# Mutating a minibinder against a fungal TUDOR domain protein

The target was the hypervirulence associated protein TUDOR domain-containing protein from Agaricomycetes, possibly one domain of it.

Target sequence: MSSNQFSVGDRVEYQGIGGGNVENSTTHGEVTGIVQSKQEANEAGVQANASKDDPRYVIRNDNTGKETAYKPQNIKGVEGSD

Starting minibinder: SSLLKKELEKAILDIEDWNPDPHDVEIIFEEFEKKYPEEFKKILSDKDKKKILKIADESNPKNVKEAKKEIKKVFKEIQ

Predicted complex (target, then binder):
């Protein structure tokens, strides 16, 4: 099954959770994992209520170094994917 | 004491899947500061912002309950 739009190692531009009304609320990071269950999220050291049909991407933020889980819709683009 | 303070606290505590990156919290601060520039300054000092950002930065699945409790404490002490 090829439902994953992004791969581990991709560098991405993404929007943080909770924002959307702030102009240019995006940041950059690297996809370090893909999780499709709460168990997989826990093993990756993140908190996410993920499922096979509702996956999350673990992204390490370039500025903080912290890995946090995000939905696919938070990712706005892959760097170098023009 | 203000309604804005309660709304800000709720926005931070209700972040989906709660284990935020500090960037997620900074977006909320900027959203509130843009919408309520004078009132936001009265409620949340730079010191308080840094406390909340540090709590978010140090949070992980194992300490979520404690992290949320510490954030609530920061807001309670502002009053």
């Amino acid at each position: 099954m090829s439902s994953n739009q992004f791969s581990v190692g991709d560098r991405v531009e993404y929007q943080g959770i909770g924002g959307g009304n702030v102009e240019n609320s995006t940041t950059h990071g690297e996809v370090t994992g893909i999780v499709q269950s709460k168990q997989e999220a826990n093993e990756a050291g993140v908190q996410a209520n993920a499922s096979k049909d509702d996956p999350r991407y673990v992204i390490r933020n370039d500025n903080t170094g912290k890995e946090t889980a995000y939905k696919p819709q938070n990712i706005k683009g892959v760097e170098g994917s023009d | 004491s203000s309604l804005l303070k309660k709304e800000l606290e709720k926005a931070i505590l209700d972040i989906e899947d709660w284990n935020p990156d500090p960037h997620d919290v900074e977006i909320i601060f900027e959203e509130f500061e843009k919408k309520y520039p004078e009132e936001f300054k009265k409620i949340l000092s730079d010191k308080d912002k840094k406390k909340i950002l540090k709590i978010a930065d140090e949070s992980n699945p194992k300490n979520v309950k404690e992290a949320k409790k510490e954030i609530k404490k920061v807001f309670k002490e502002i009053q």

Every structure and every change in binding described here was predicted by computation, and none was measured.

Step 1. D17R/D24N/V64M was made on the starting design, the first template (the best design so far). Binder Asp17 had formed a salt bridge with target Arg56, Asp24 had hydrogen-bonded to target Tyr70 and the Ile17 backbone, and Val64 had grazed target Gln47. The variant ranked far lower and could not be placed reliably on the target. Putting an arginine opposite Arg56 probably turned attraction into repulsion, although the other mutations may have contributed.

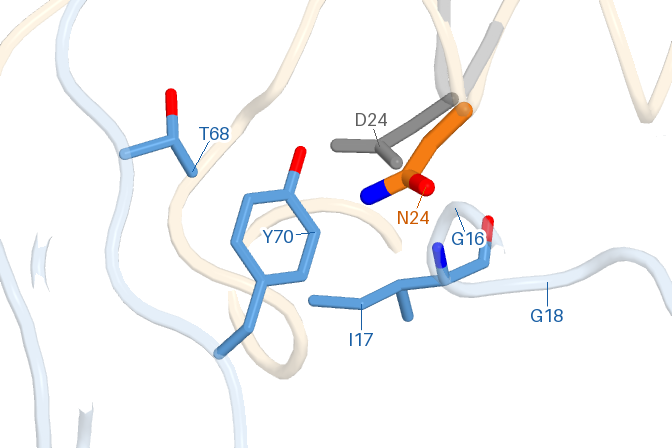
D24N overlaid on the template's pose near target Ile17 and Tyr70, with the old side chain gray, the new one orange and target residues blue. The close-ups each come from a single predicted structure, whose polar contacts are dashed; the text counts only contacts that most of the models share.

Step 2. S59F replaced a binder loop serine that had hydrogen-bonded to target Lys66 through both its backbone and its side chain. The design was predicted to bind worse, and its position on the target was uncertain. Phenylalanine has no hydroxyl to offer the lysine, and its bulk may also have been hard to accommodate.

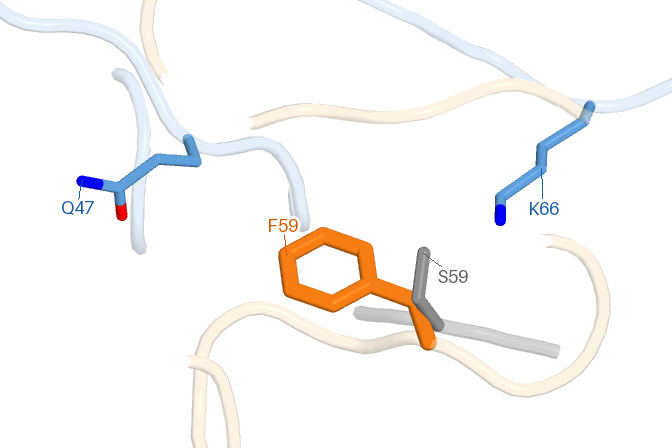
S59F with target Gln47 and Lys66.

Step 3. I15L/E16Q/W18F changed the binder loop before helix 2. Ile15 had rested against target Ile17, Glu16 had formed a salt bridge with target Lys71, and the Trp18 backbone had bonded to target Gln47. The ranking hardly moved, so the template stayed. Leu15 and Phe18 made only glancing contact, while Gln16 bonded to the target's Gly16 backbone and lay against its Tyr70. Binder Asn19 gained a hydrogen bond to target backbone, and binder His23 and Asp24 lost theirs. Gains and losses seemed to balance, suggesting that the Lys71 salt bridge was replaceable.

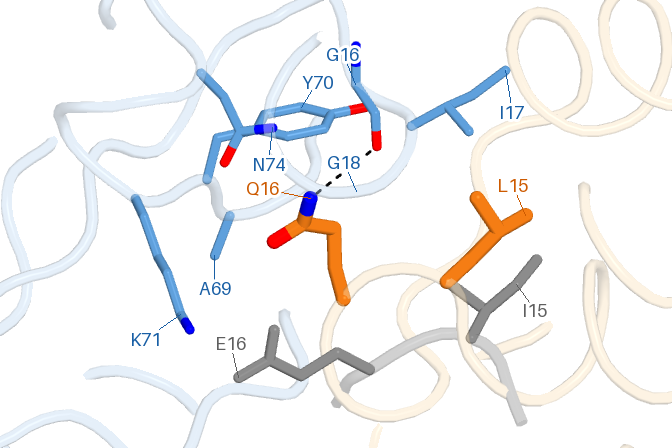
E16Q and I15L with target Gly16, Ile17, Tyr70 and Lys71.

Step 4. E16Q/I27K/S59Q altered the binder's partners for target Lys71 and Lys66, along with Ile27 in helix 2, which had covered target Gly16, Gly19 and Ser25. The modelled interface deteriorated sharply, leaving no dependable arrangement to inspect. Since E16Q had been tolerated in step 3, suspicion fell on the other two. Lys27 would have brought a charge to a snug, uncharged patch, and Gln59 may have been too long to replace serine.

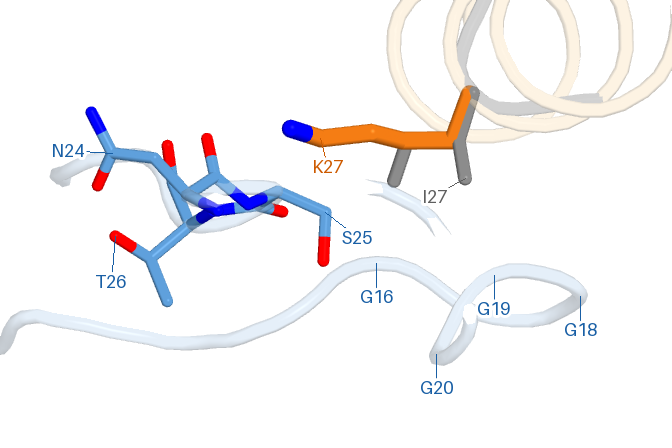
I27K overlaid on the template's pose near target Gly16, Gly19 and Ser25.

Step 5. H23F replaced a helix 2 histidine that had touched target Thr27 and hydrogen-bonded to the backbone of target Ser25. This design ranked higher and became the template. Phe23 gave up the hydrogen bond but spread across target Gly16, Ser25, Thr26 and Thr27. Small residues like these leave backbone and short side chains accessible to a flat ring, and the broader packing probably outweighed the lost bond.

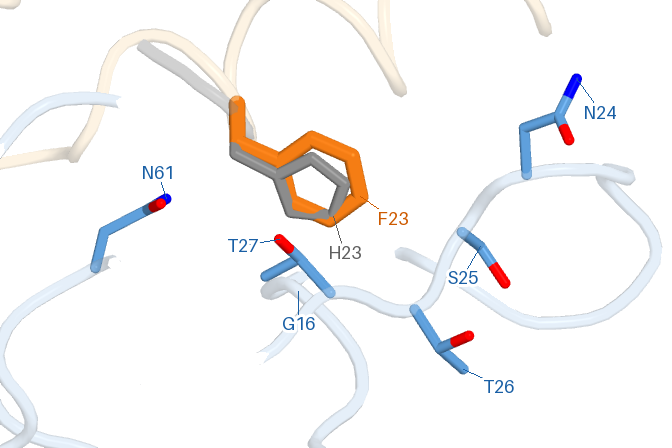
H23F with target Gly16, Ser25, Thr26 and Thr27.

Step 6. D17L/P22V/P61L came next. Binder Asp17 had paired with target Arg56, Pro22 had leaned on target Thr64, and Pro61 had sat against the target loop from Gly45 to Gln47. Predicted binding was much worse, with no convincing placement. Leucine could not keep the salt bridge, and removing both prolines may have loosened the binder's backbone, but these effects could not be separated.

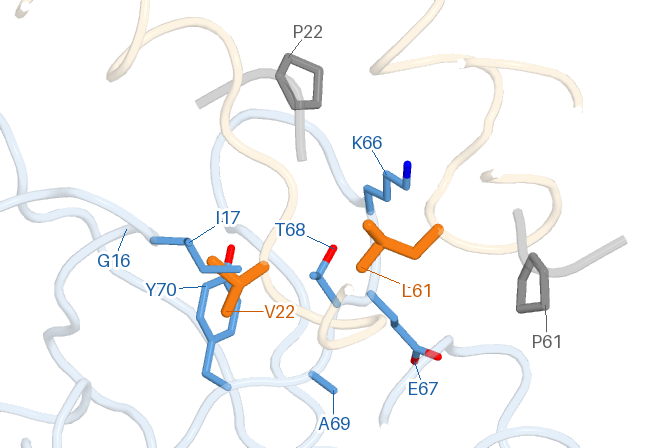
P61L and P22V overlaid on the template's pose, with target Lys66, Thr68 and Tyr70.

Step 7. S59V returned to the binder serine whose backbone and hydroxyl both held target Lys66. The variant ranked lower. Val59 retained only the backbone bond, and binder Asp21 shifted its contacts away from target Asn61 and Thr64 toward Thr68. Taken with S59F, this suggested that the hydroxyl mattered, since both a modest and a large nonpolar replacement fell short.

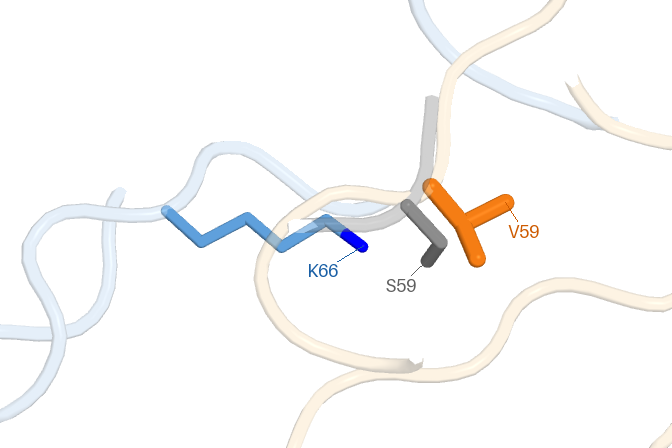
S59V with target Lys66.

Step 8. W18Y/E30N/K34S changed lightly engaged binder residues. Trp18 had brushed target Gln47, Glu30 had rested on target Val22, and Lys34 had just reached target Asn21. The design was predicted to bind far worse and gave no trustworthy complex. The old contacts did not explain so large a drop. One possibility was a less stable helix 2, because asparagine and serine favor helices less than the residues they replaced.

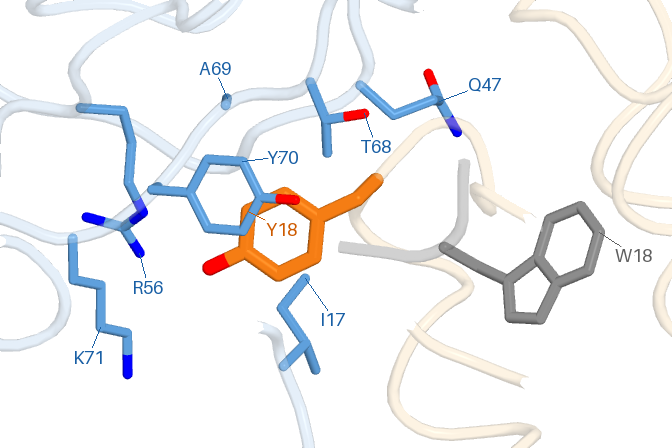
W18Y with target Gln47, Arg56 and Tyr70.

Step 9. I15N/N19D/S59P altered binder loop residues that had contacted target Ile17, Gln47 and Lys66, respectively. The modelled interface deteriorated badly, and the new contacts could not be read with confidence. Proline removed the hydroxyl at position 59 and would have constrained the backbone there. A polar residue at 15 and an added charge at 19 may have compounded the loss.

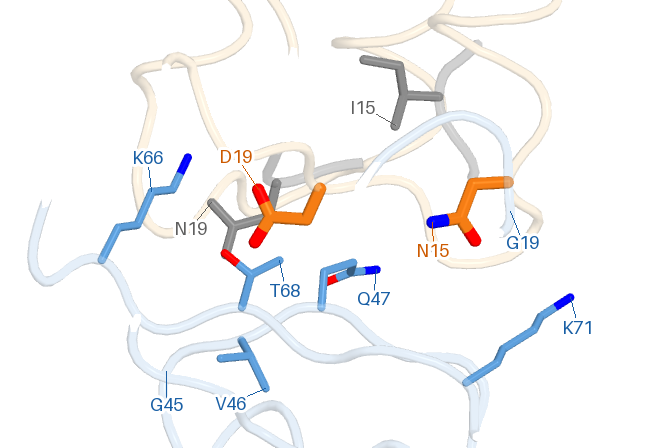
N19D and I15N with target Gly19, Gln47, Lys66 and Thr68.

Step 10. D17E/S59V/N60T lengthened the binder acid facing target Ala48 and Arg56, removed the hydroxyl bonded to target Lys66, and changed Asn60, which had no consistent partner. The result ranked below the template. Glu17 kept the salt bridge and also reached target Asn49, bonding to its backbone, while Thr60 skimmed target Gly45. Val59 again held Lys66 by backbone alone, and binder Asp21 lost its bond to target Asn61. S59V was the likeliest cause, having lowered the ranking by itself.

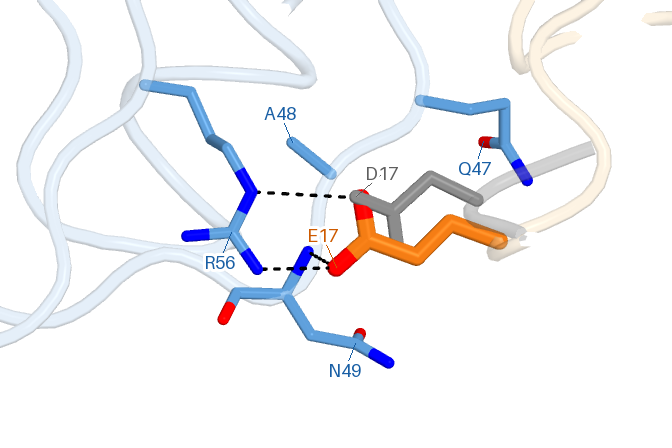
D17E with target Ala48, Asn49 and Arg56.

Step 11. D17E/E30Q/D57S combined the same change opposite target Arg56 with mutations at binder Glu30, which had touched target Val22, and Asp57, which had grazed target Thr64 and Lys66. The modelled interface improved, and all three mutations entered the template. Glu17 again added packing and a backbone hydrogen bond at target Asn49 while holding Arg56. Gln30 stayed on Val22, Ser57 scarcely met Lys66, and binder Asn19 slipped off target Gln47. The extra reach of glutamate was the most visible gain, though no variant tested it alone.

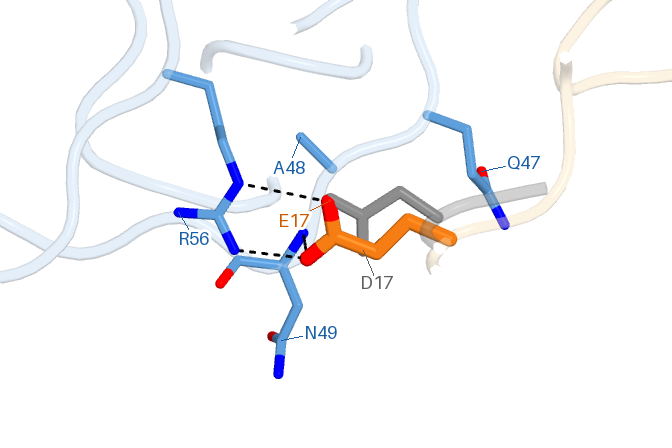
D17E with target Gln47, Ala48, Asn49 and Arg56.

Step 12. D21F/F23W/P61E changed three well-engaged binder residues. Asp21 had hydrogen-bonded to target Asn61 and Thr64, Phe23 had covered target Gly16 and Asn24 through Thr27, and Pro61 had fitted against target Gly45 through Gln47. The variant ranked far lower, with no credible binding geometry. Phenylalanine could not supply the aspartate's hydrogen bonds, and two enlarged side chains so close together may have crowded the site.

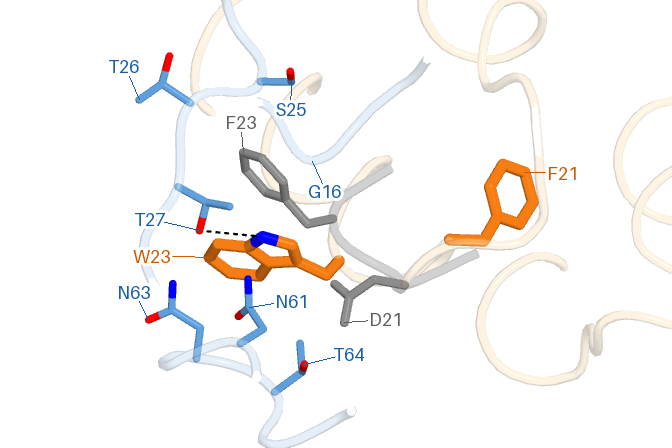
F23W and D21F with target Ser25, Thr27, Asn61 and Thr64.

Step 13. E17A/W18S/F23D shortened the binder side chain paired with target Arg56, the tryptophan near target Gln47, and the residue lying over target Ser25 through Thr27. It was predicted to bind much worse, and where it would sit was unclear. Losing a salt bridge and an aromatic contact together probably weakened separate parts of the modelled interface at once.

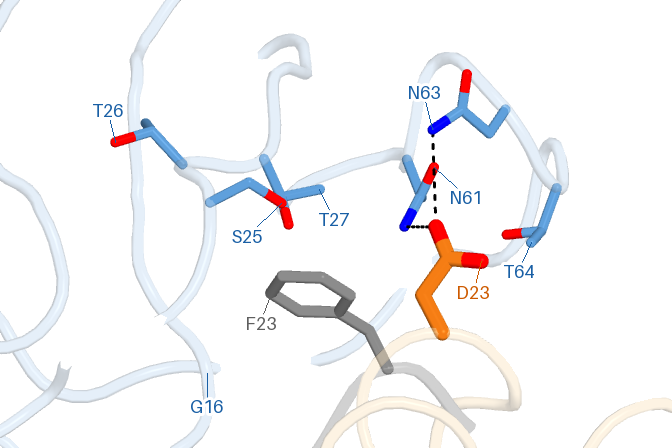
F23D with target Gly16, Ser25, Thr26 and Thr27.

Step 14. F23Y/I27M/P61G changed the two helix 2 residues covering target Gly16 and Ser25, plus the binder proline against target Gly45 through Gln47. The ranking fell steeply. Tyr23 bonded to the backbone of target Ser25 and Thr26 but kept its packing only at Thr27, and Met27 touched only Ser25. Gly61 traded proline's packing for a backbone bond to target Gly45, while binder Asp21 lost its bond to target Asn61. The new hydrogen bonds apparently did not repay the lost fit, perhaps because such groups already bond well to water.

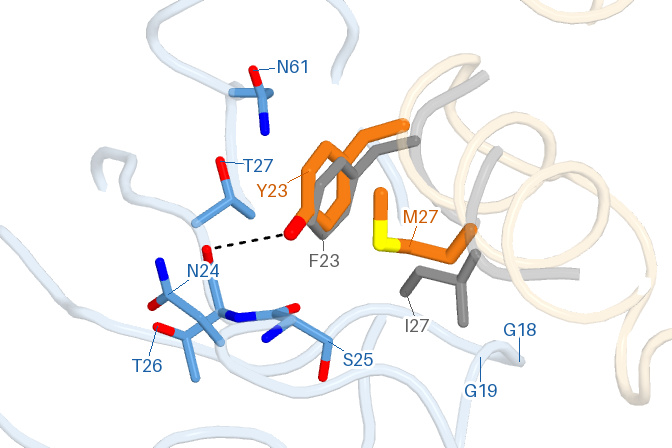
F23Y and I27M with target Gly19, Ser25, Thr26 and Thr27.

Step 15. I27L moved the branch point of the binder side chain resting on target Gly16, Gly19 and Ser25. The design was predicted to bind worse. Leu27 kept Gly16 and Ser25 but met target Gly18 in place of Gly19. Packing against glycines depends closely on shape, so leucine may have fitted less well among this template's neighboring side chains.

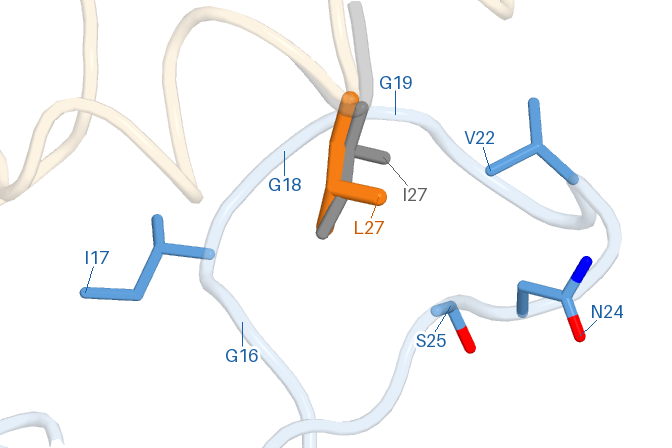
I27L with target Gly16, Gly18, Gly19 and Ser25.

Step 16. D21Y replaced only the binder aspartate that had nestled against target Asn61 and Thr64 and hydrogen-bonded to both. The modelled interface deteriorated severely, and no reliable complex emerged. Here the loss belonged to one position. The polar site seemed to need a compact hydrogen-bond acceptor, which also fitted the result with phenylalanine in step 12.

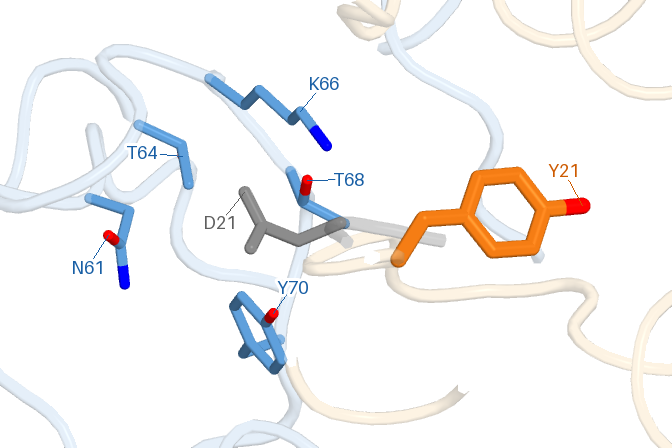
D21Y with target Asn61, Thr64 and Lys66.

Step 17. E31R reversed the charge of a helix 2 residue that had touched target Val22. Predicted binding was essentially unchanged, and the template was retained. Arg31 still met Val22 and added a hydrogen bond to the backbone of target Gly18, while binder Glu17 shifted its packing from target Asn49 to Gln47. The cost of ordering a long, flexible side chain may have offset the new bond.

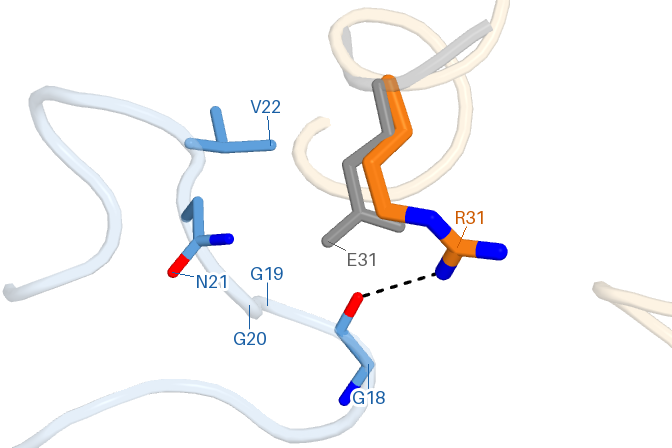
E31R with target Gly18, Gly19 and Val22.

Step 18. F23E put an acid in place of the binder ring spanning target Gly16 and Asn24 through Thr27. This variant ranked lower. Glu23 turned toward another patch, hydrogen-bonding to target Thr27, Asn61 and Asn63, and binder Asp24 lost its packing against target Tyr70 while gaining contact with Gly16. As with histidine, polar bonds from position 23 appeared to be worth less than the broad coverage of phenylalanine.

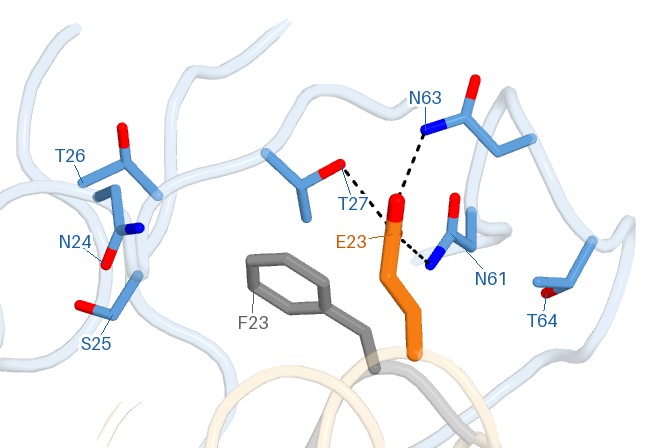
F23E with target Thr27, Asn61, Asn63 and Thr64.

Step 19. I27L/E31R/N60T brought earlier mutations together. Binder Ile27 had covered target Gly16, Gly19 and Ser25, Glu31 had touched target Val22, and Asn60 had lacked a lasting contact. The combination was predicted to bind better and became the template. Leu27 now kept the isoleucine's partners, Arg31 bonded to the target's Gly18 backbone and lay against its Gly19, and binder Ile28 also reached Gly18. Binder Ile15 and Gln30 lost their contacts with target Ile17 and Val22, and Thr60 found no steady partner. Neither I27L nor E31R had helped alone, so they may have cooperated to seat helix 2 on the glycine-rich loop, though an indirect effect of N60T could not be excluded.

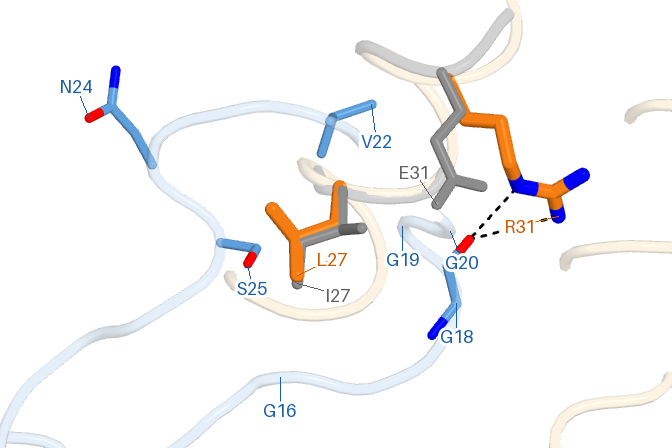
I27L and E31R with target Gly16, Gly18, Gly19 and Ser25.

The design from step 19 was the best overall. It carried D17E/H23F/I27L/E30Q/E31R/D57S/N60T, ranked far higher than the start, and had a confidently predicted interface.

Final sequence: SSLLKKELEKAILDIEEWNPDPFDVELIFQRFEKKYPEEFKKILSDKDKKKILKIASESTPKNVKEAKKEIKKVFKEIQ

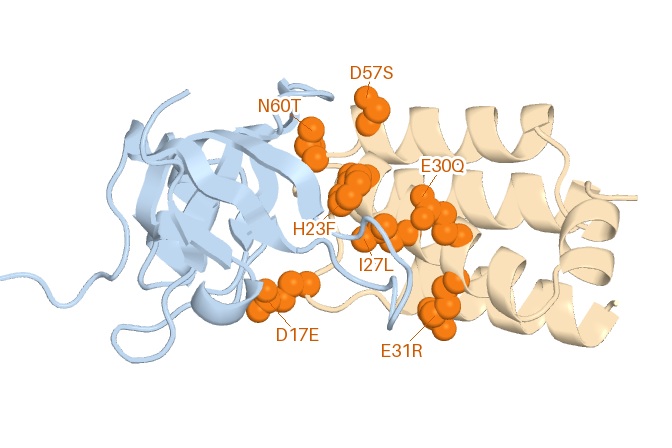
The final complex, with the target pale blue, the binder pale orange and side chains that differ from the start shown as orange spheres.

For this target, the predictions favored a binder that laid nonpolar side chains over the glycine-rich loop and the neighboring strand. Phenylalanine at binder position 23, covering target Gly16 and Ser25 through Thr27, was the only single mutation that raised the ranking. Position 27 suited a branched aliphatic residue, with leucine favored only alongside Arg31 and Thr60. In that setting, binder Ile28 and Arg31 extended the contact to target Gly18.

Around that patch, the predictions favored polar groups of the proper reach: binder Asp21 for target Asn61 and Thr64, Ser59 for target Lys66, and an acid at 17 for target Arg56, with glutamate also reaching Asn49. Binder Asp24 held target Ile17 and Tyr70, Pro22 sat on target Thr64, and Pro61 fitted target Gly45 through Gln47, although these three were only ever changed in combinations. The backbones of binder Pro20 and Ala56 also bonded to Lys66, while the salt bridge from Glu16 to target Lys71 looked replaceable.

The predictions disfavored aromatic bulk at binder position 21, an acid at 23 and loss of the serine at 59. With less certainty, they also argued against removing the acid at 17, placing a charge at 27 or replacing Pro61. Where a nonpolar side chain already covered the target well, they favored keeping that packing over trading it for hydrogen bonds.